# Side-chain requirements of a minibinder for a DUF1203 protein

The target is a DUF1203 domain-containing protein from Pseudomonadota.

Target sequence: MAYRIRGIDPSPFVSLYGLTEAELHARGALRRVATDDTGYPERIELRNASKGDSLLLVNYTHQPAAGPYHASHAVFLREGAMEAVQVVDEVPEVLACRMISLRAFTKDDLIDHAVLVDGRQLDEAIRRMLGVQSVAYVHAHYAAYGCFAAYVDRH

Starting binder sequence: FKSARVERKGDYRIIHAGERTFVMPADMFEAISRNIDLGEEEFLRAMRRFARRRFPGRKPSQENLLRGLRRLFRFLRRAFRLLRQ

Predicted structure:
């Protein structure tokens, strides 16, 4: 069975690109310039941002369902990103280098089960989760701050 | 890929090309469209002028855009040429 890992759709955020600090603040967003190559996992292209890259820090609703798992978190986005990444049967390095919380959801947007794994084991863990009939999709979160990382589903 | 289409959403555009989807501000879409038939370096020079006007004084934002456009040049060129057919 093939799986797909996807980044965040940039559509709600492209209007923020190039705004002044004051304009961003008025919309509840911040700009940051990456100070190193490792501390800024961004979610549109699913990359570790490079030192010097411009990032937006935004509040993103990663689980929009009306039920009890409705949820949002602060996430970094690469300013200027135009395409949500999609990869098949491959784990992006940004995930592979971190501890990941995987949350398996049913078609009714309820958590079926969850596991905490080293990112190097994500390929195997994802295949096991998506092998369960009741699992419709999976969300990955970075374990340290609990923030949303990526979407995972069957390809 | 052999087809592309664009959705127009007020101040931004959504481009569907093959299995890929791109989102950009409407003014950026027009700037790319005007310049995509240039060679890669000429295209990037034109888009740098666009970026300077669009993001004045915000050099990291300008450079982020240009790096992305360089990476995507051949794909965007094919997509925009299909949109014109």
């Amino acid at each position: 069975m093939a799986y797909r890992i996807r980044g965040i759709d940039p559509s709600p955020f492209v209007s923020l690109y190039g705004l002044t600090e004051a304009e961003l603040h008025a919309r509840g967003a911040l700009r940051r310039v990456a100070t190193d190559d490792t501390g800024y996992p961004e979610r549109i292209e699913l990359r570790n941002a490079s030192k010097g890259d411009s990032l937006l820090l935004v509040n993103y609703t990663h689980q929009p369902a009306a039920g009890p798992y409705h949820a949002s978190h602060a996430v970094f986005l690469r300013e200027g990103a135009m395409e949500a990444v999609q990869v098949v049967d491959e784990v992006p390095e940004v995930l592979a280098c971190r501890m990941i919380s995987l949350r398996a959801f049913t078609k009714d947007d309820l958590i079926d089960h969850a596991v905490l794994v080293d990112g190097r084991q994500l390929d195997e863990a994802i295949r096991r989760m998506l092998g369960v009939q009741s699992v419709a999709y999976v969300h990955a979160h970075y374990a340290a701050y609990g923030c949303f990382a990526a979407y995972v589903d069957r390809h | 890929f052999k087809s592309a289409r664009v959705e127009r959403k007020g101040d931004y555009r959504i481009i569907h090309a093959g299995e890929r989807t791109f989102v950009m501000p409407a003014d950026m879409f027009e700037a790319i469209s005007r310049n995509i038939d240039l060679g890669e370096e000429e295209f990037l020079r034109a888009m740098r002028r666009f970026a300077r006007r669009r993001f004045p004084g915000r050099k990291p934002s300008q450079e982020n855009l240009l790096r992305g456009l360089r990476r995507l040049f051949r794909f965007l060129r094919r997509a925009f040429r299909l949109l014109r057919q």

All structures and changes in binding described here are computed predictions, not laboratory measurements.

## Contacts along target residues E79 to E83

The first candidate carries S61L in the binder's third helix, where serine hydrogen-bonds to target E79. With S61L, the binder is predicted to bind the target far more avidly. Leucine rests against E79, and binder R58, P60 and N64 gain contacts, although some strand contacts lapse. The larger, nonpolar side chain probably seats this end of the helix better. This candidate becomes the parent sequence, the basis for further substitutions and comparisons.

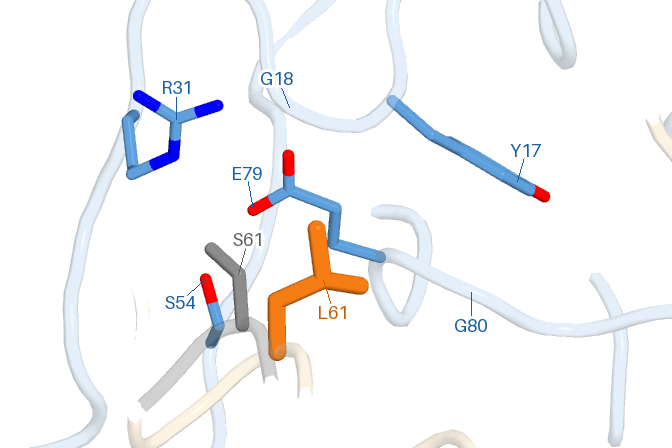
S61L near target Y17, G18, S54 and E79, with the old side chain in gray, the new in orange and target residues in blue. Only one of the repeated predictions is pictured each time, with dashes for its possible hydrogen bonds; the discussion ignores those that don't recur across predictions.

F22I/L65I alters a third-strand residue lying against target E83 and a third-helix residue lying against target G80. Predicted binding is better than that of the parent sequence. I22 keeps the E83 contact, I65 only grazes target G80 and M82, and binder R58 and L72 now reach target E21 and M82, respectively. The β-branched side chains may fit more comfortably, though neither can be credited alone. Both join S61L in the parent sequence.

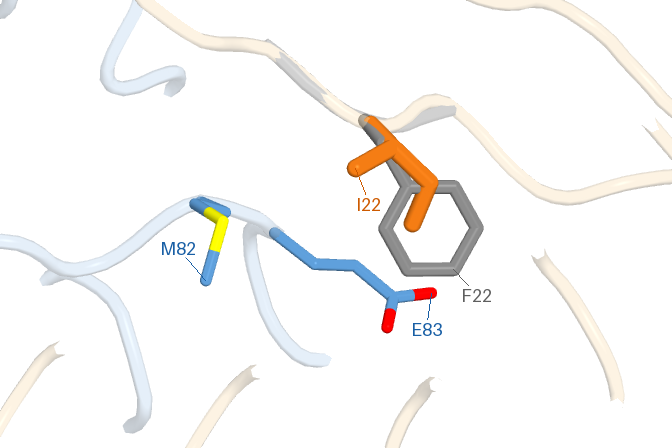
F22I beside target M82 and E83.

R20M/L69N replaces a strand arginine that forms a salt bridge with target E83 and a helix leucine that contacts target M82. The variant is modelled as a severely compromised binder and is set aside. It cannot be placed reliably on the target, so its contacts are unknown. Losing the charge pair, putting a polar amide beside methionine, or both could be responsible.

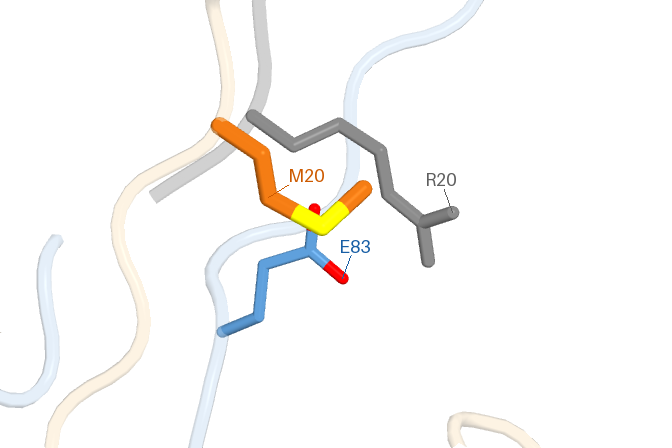
R20M with target E83.

In D11Q/I22K, the outgoing loop aspartate only brushes target S15, while the isoleucine lies against target E83. The pair is predicted to be strongly unfavorable for binding and is not retained. Q11 finds no lasting partner, and K22 forms a salt bridge with E83, but binder Y12 and R58 lose contacts. The new charge pair apparently cannot compensate for what is given up.

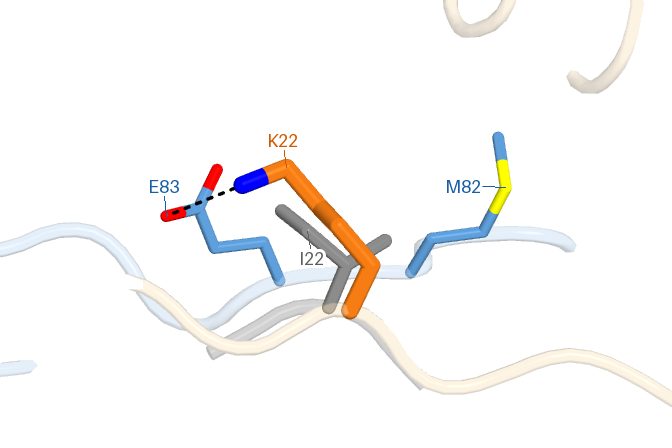
I22K beside target M82 and E83.

R20G/L69F again changes the arginine paired with target E83 and the leucine against target M82. With these substitutions, the binder is expected to bind far less avidly, and the parent sequence stands. G20 scarcely reaches E83, which pairs with binder R71 instead, while F69 still meets M82. Glycine may loosen the strand, or the ring may fit poorly where leucine sat.

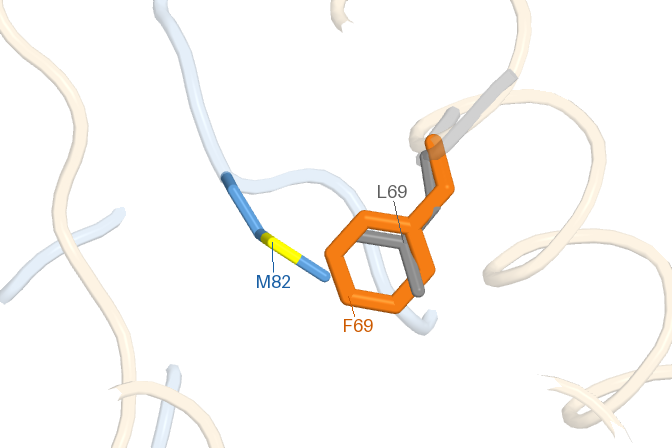
L69F against target M82.

## The loops and neighboring positions

V23I/F55S involves two nonpolar sites. Strand residue V23 contacts target P10, S11 and V14 and shares a backbone hydrogen bond with target M82, while loop residue F55 covers target Y17 and G18. Computed binding is worse than that of the parent sequence, which is kept. I23 preserves valine's contacts, whereas S55 has no stable contact, making the loop substitution the likelier cause.

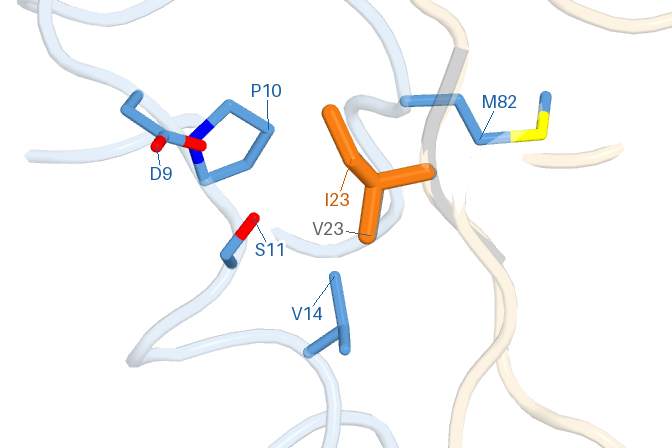
V23I among target P10, S11, V14 and M82.

S3N/S33E changes serines in the binder's N-terminal loop and first helix, neither in steady contact with the target. The variant is modelled as equivalent to the parent sequence and, like any neutral candidate, is not carried forward. The new residues also stay clear of the target, which probably explains the tolerance.

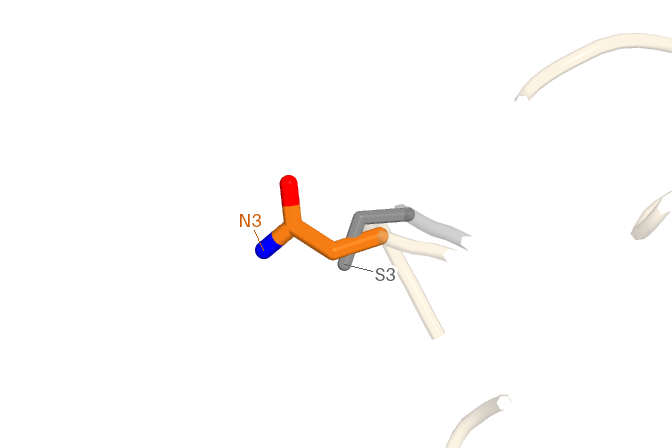
S3N, with no target residue near enough to draw.

L61N/R67E replaces the leucine against target E79 and a third-helix arginine close to the like charge of target R78. The combination is predicted to be strongly unfavorable for binding and is dropped. E67 forms salt bridges with target R47 and R78, and N61 still touches E79, but binder R58 loses its hydrogen bond to the target L19 backbone. That bond appeared with S61L, which suggests that leucine helps position the adjacent loop.

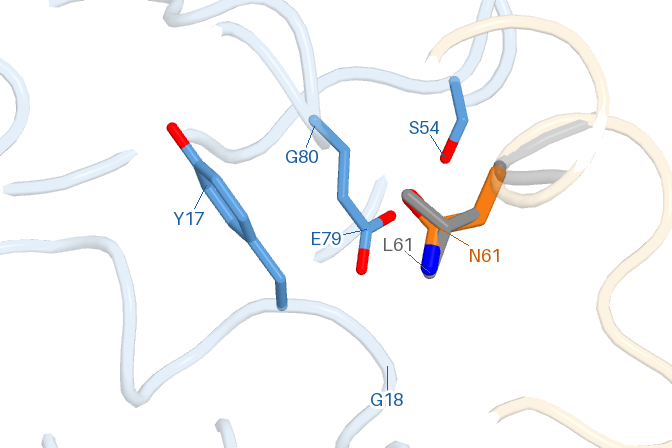
L61N near target Y17, G18, S54 and E79.

R67D reverses the charge beside target R78 while leaving binder L61 in place. With R67D, the binder is expected to bind just as before. Aspartate turns a repulsion into a salt bridge with R78, perhaps without benefit because water competes for both charges. The result points further toward L61N as the liability in the preceding candidate.

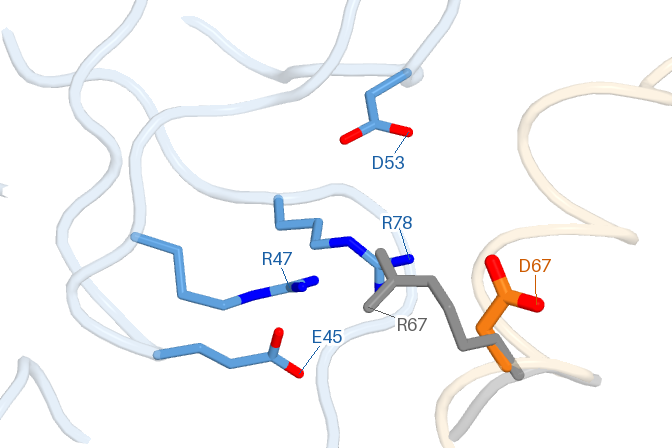
R67D among target E45, R47, D53 and R78.

N64Q/L72K also lies in the third helix. N64 hydrogen-bonds to target R78 and the backbone of target S54 and E79, and L72 touches target M82. Predicted binding is on par with that of the parent sequence. Q64 keeps the bonds to S54 and E79, though not those to R78, and K72 pairs with target E83. The longer amide seems an adequate substitute, although opposing effects could cancel.

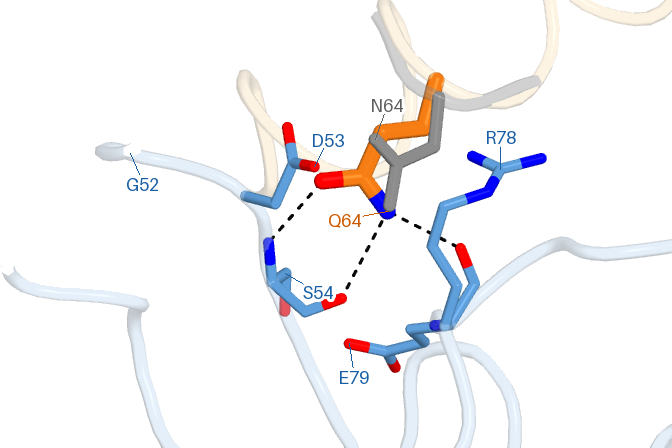
N64Q beside target D53, S54, R78 and E79.

R58M removes a loop arginine that bonds to the target L19 backbone, pairs with target E21 and lies against the similarly charged target R31. In the prediction, the variant behaves like the parent sequence. Methionine rests on target G18 and R31, so packing and relief of repulsion may offset the lost polar bonds.

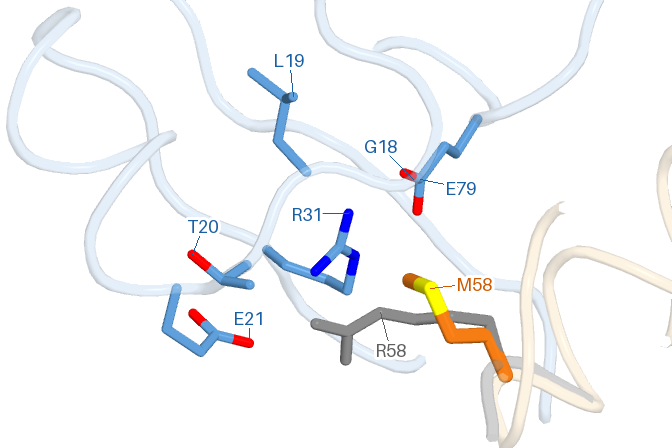
R58M near target G18, L19, E21 and R31.

F55V/R58Y changes that same arginine together with the ring covering target Y17 and G18. The pair is computed to be neutral for binding. V55 retains G18, Y58 lies against target R31 and hydrogen-bonds to target S54, and binder R54 bonds to the Y17 backbone. A smaller nonpolar residue appears sufficient at position 55, at least in this company.

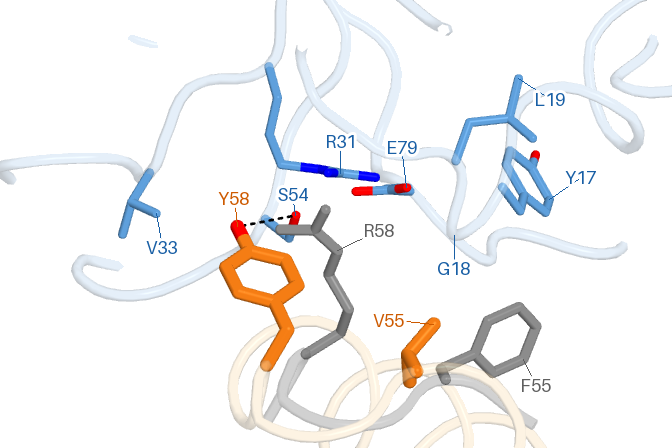
F55V and R58Y near target Y17, G18, R31 and S54.

## The third strand and target residues D9 to V14

V23I/R67E alters the valine against target P10, S11 and V14 and the arginine near target R78. With both substitutions, the binder is predicted to bind as avidly as before. I23 loses P10 but keeps its other contacts, and E67 bridges to target R47 and R78 while approaching the like charge of target D53. Unless their effects cancel, both are tolerated, implicating F55S and L61N in the earlier losses.

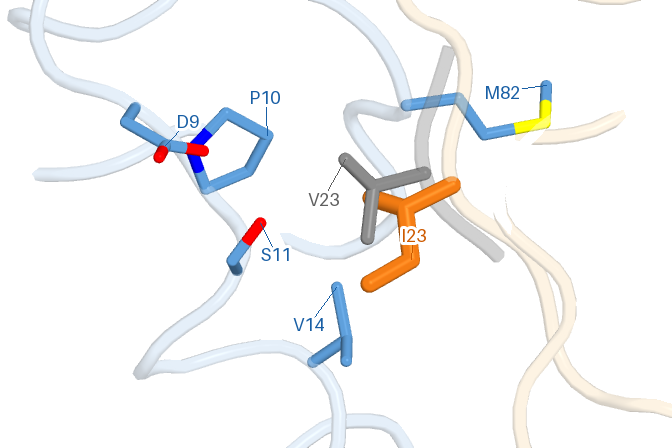
V23I beside target P10, S11, V14 and M82.

T21Y/F55K replaces a strand threonine that skims target M82 and E83 and the phenylalanine on target Y17 and G18. Modelled binding is far worse than that of the parent sequence, and neither substitution is kept. Y21 gains a hydrogen bond to target D9, while K55 touches only G18. Since the tolerated valine also touches only G18, lysine's charge may be the difficulty, although a cost from Y21 cannot be excluded.

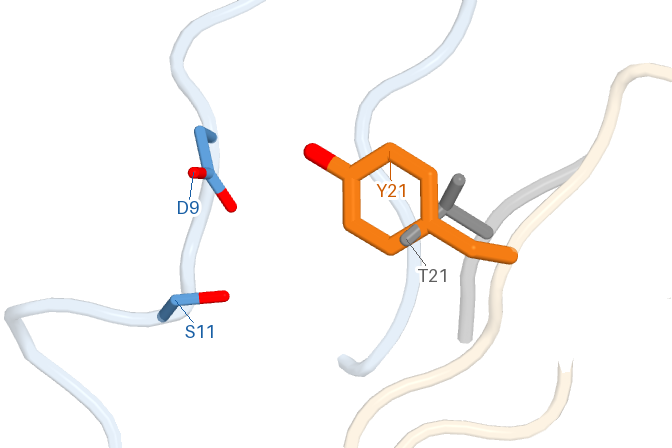
T21Y beside target D9 and S11.

V23Y puts a large ring where valine meets target P10, S11 and V14. The variant is predicted to be a compromised binder and is discarded. Tyrosine keeps the backbone bond to target M82 and adds a hydrogen bond to target D9, but leaves V14. Valine and isoleucine both reach V14, so this nonpolar contact seems worth more than the added bond.

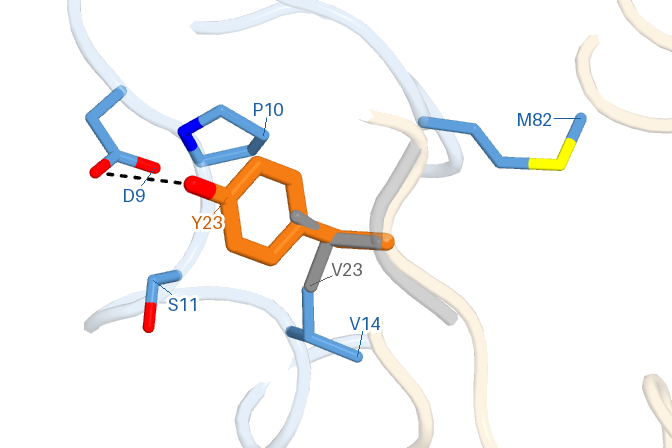
V23Y among target D9, P10, S11, V14 and M82.

## Around target R78 and E83

R58N/N64S shortens the arginine contacting target L19, E21 and R31 and the asparagine bonded to target S54, R78 and E79. The pair is computed to be unfavorable for binding and is not adopted. N58 hardly reaches R31, and S64 bonds to R78 and E79 but no longer to S54. The tolerated replacements at these positions preserve R31 packing and the S54 bond, so either loss could matter.

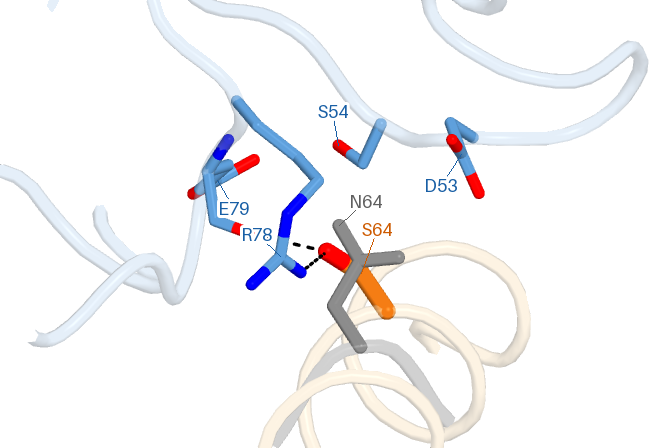
N64S near target D53, S54, R78 and E79.

R67Q removes the positive charge next to target R78. With R67Q, the binder is expected to bind much as the parent sequence does. Glutamine hydrogen-bonds to R78, yet positive, negative and neutral residues all fare alike here, suggesting that the position contributes little.

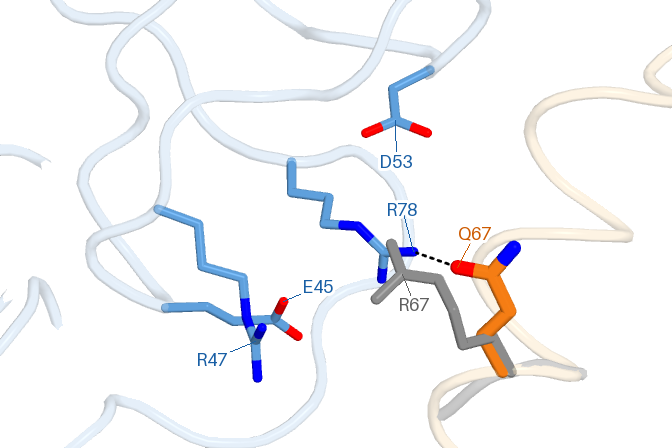
R67Q among target E45, R47, D53 and R78.

I22V trims the strand residue lying against target E83. Predicted binding is on par with that of the parent sequence. Valine touches both E83 and target M82, probably serving equally well because it remains nonpolar and β-branched, a shape suited to strands.

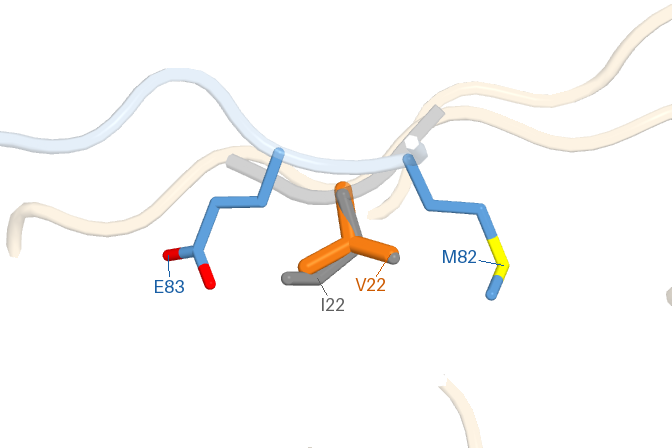
I22V beside target M82 and E83.

I22K, now alone, replaces the same isoleucine against target E83. The variant is modelled as a severely compromised binder and is rejected. Lysine forms a salt bridge with E83, while binder R58 loses its own with target E21. This substitution suffices to explain the D11Q/I22K result. The contacts do not readily account for so large a loss, but a flexible, charged residue may support the strand poorly.

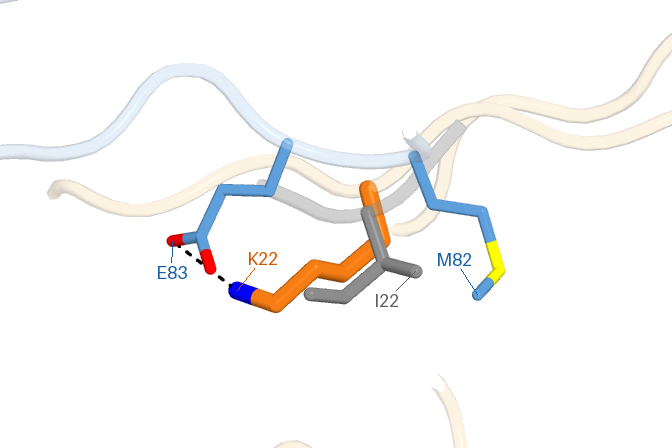
I22K with target M82 and E83.

## What the target asks of a binder

The best design overall is F22I/S61L/L65I, predicted to bind far better than the starting sequence.

Final binder sequence: FKSARVERKGDYRIIHAGERTIVMPADMFEAISRNIDLGEEEFLRAMRRFARRRFPGRKPLQENILRGLRRLFRFLRRAFRLLRQ

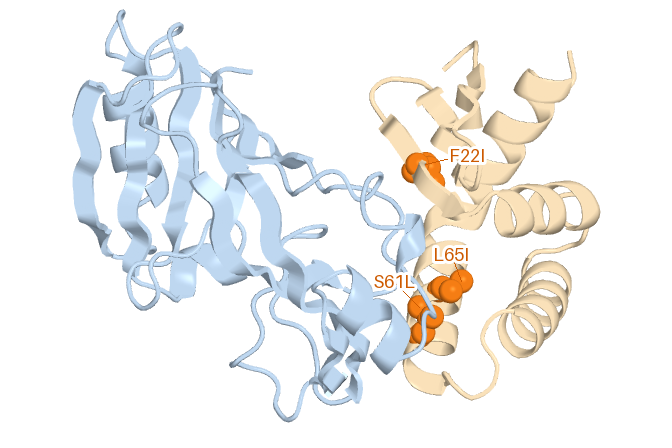
The final complex, with the target in pale blue, the binder in pale orange and the side chains that differ from the start as orange spheres.

The predictions favor an interface carried by the binder's third strand, its third helix and the loop preceding that helix. The clearest preference is for leucine at position 61, against target E79. The strand does best with valine or isoleucine at positions 22 and 23, the latter reaching target V14 and pairing with the target M82 backbone. Evidence from paired substitutions supports a nonpolar residue at 55, a side chain at 58 long enough to lie against target R31, and an amide at 64 that bonds to the backbone of target S54 and E79. Binder R20 and L69 are best retained, although their contributions are not separated, and I65 is supported only alongside I22.

The predictions disfavor lysine at 22, tyrosine at 23 and, less certainly, polar replacements at 55 and 61. Charge complementarity alone is a poor guide on this surface: a new salt bridge brings no predicted gain at position 67 and accompanies a large predicted loss at position 22.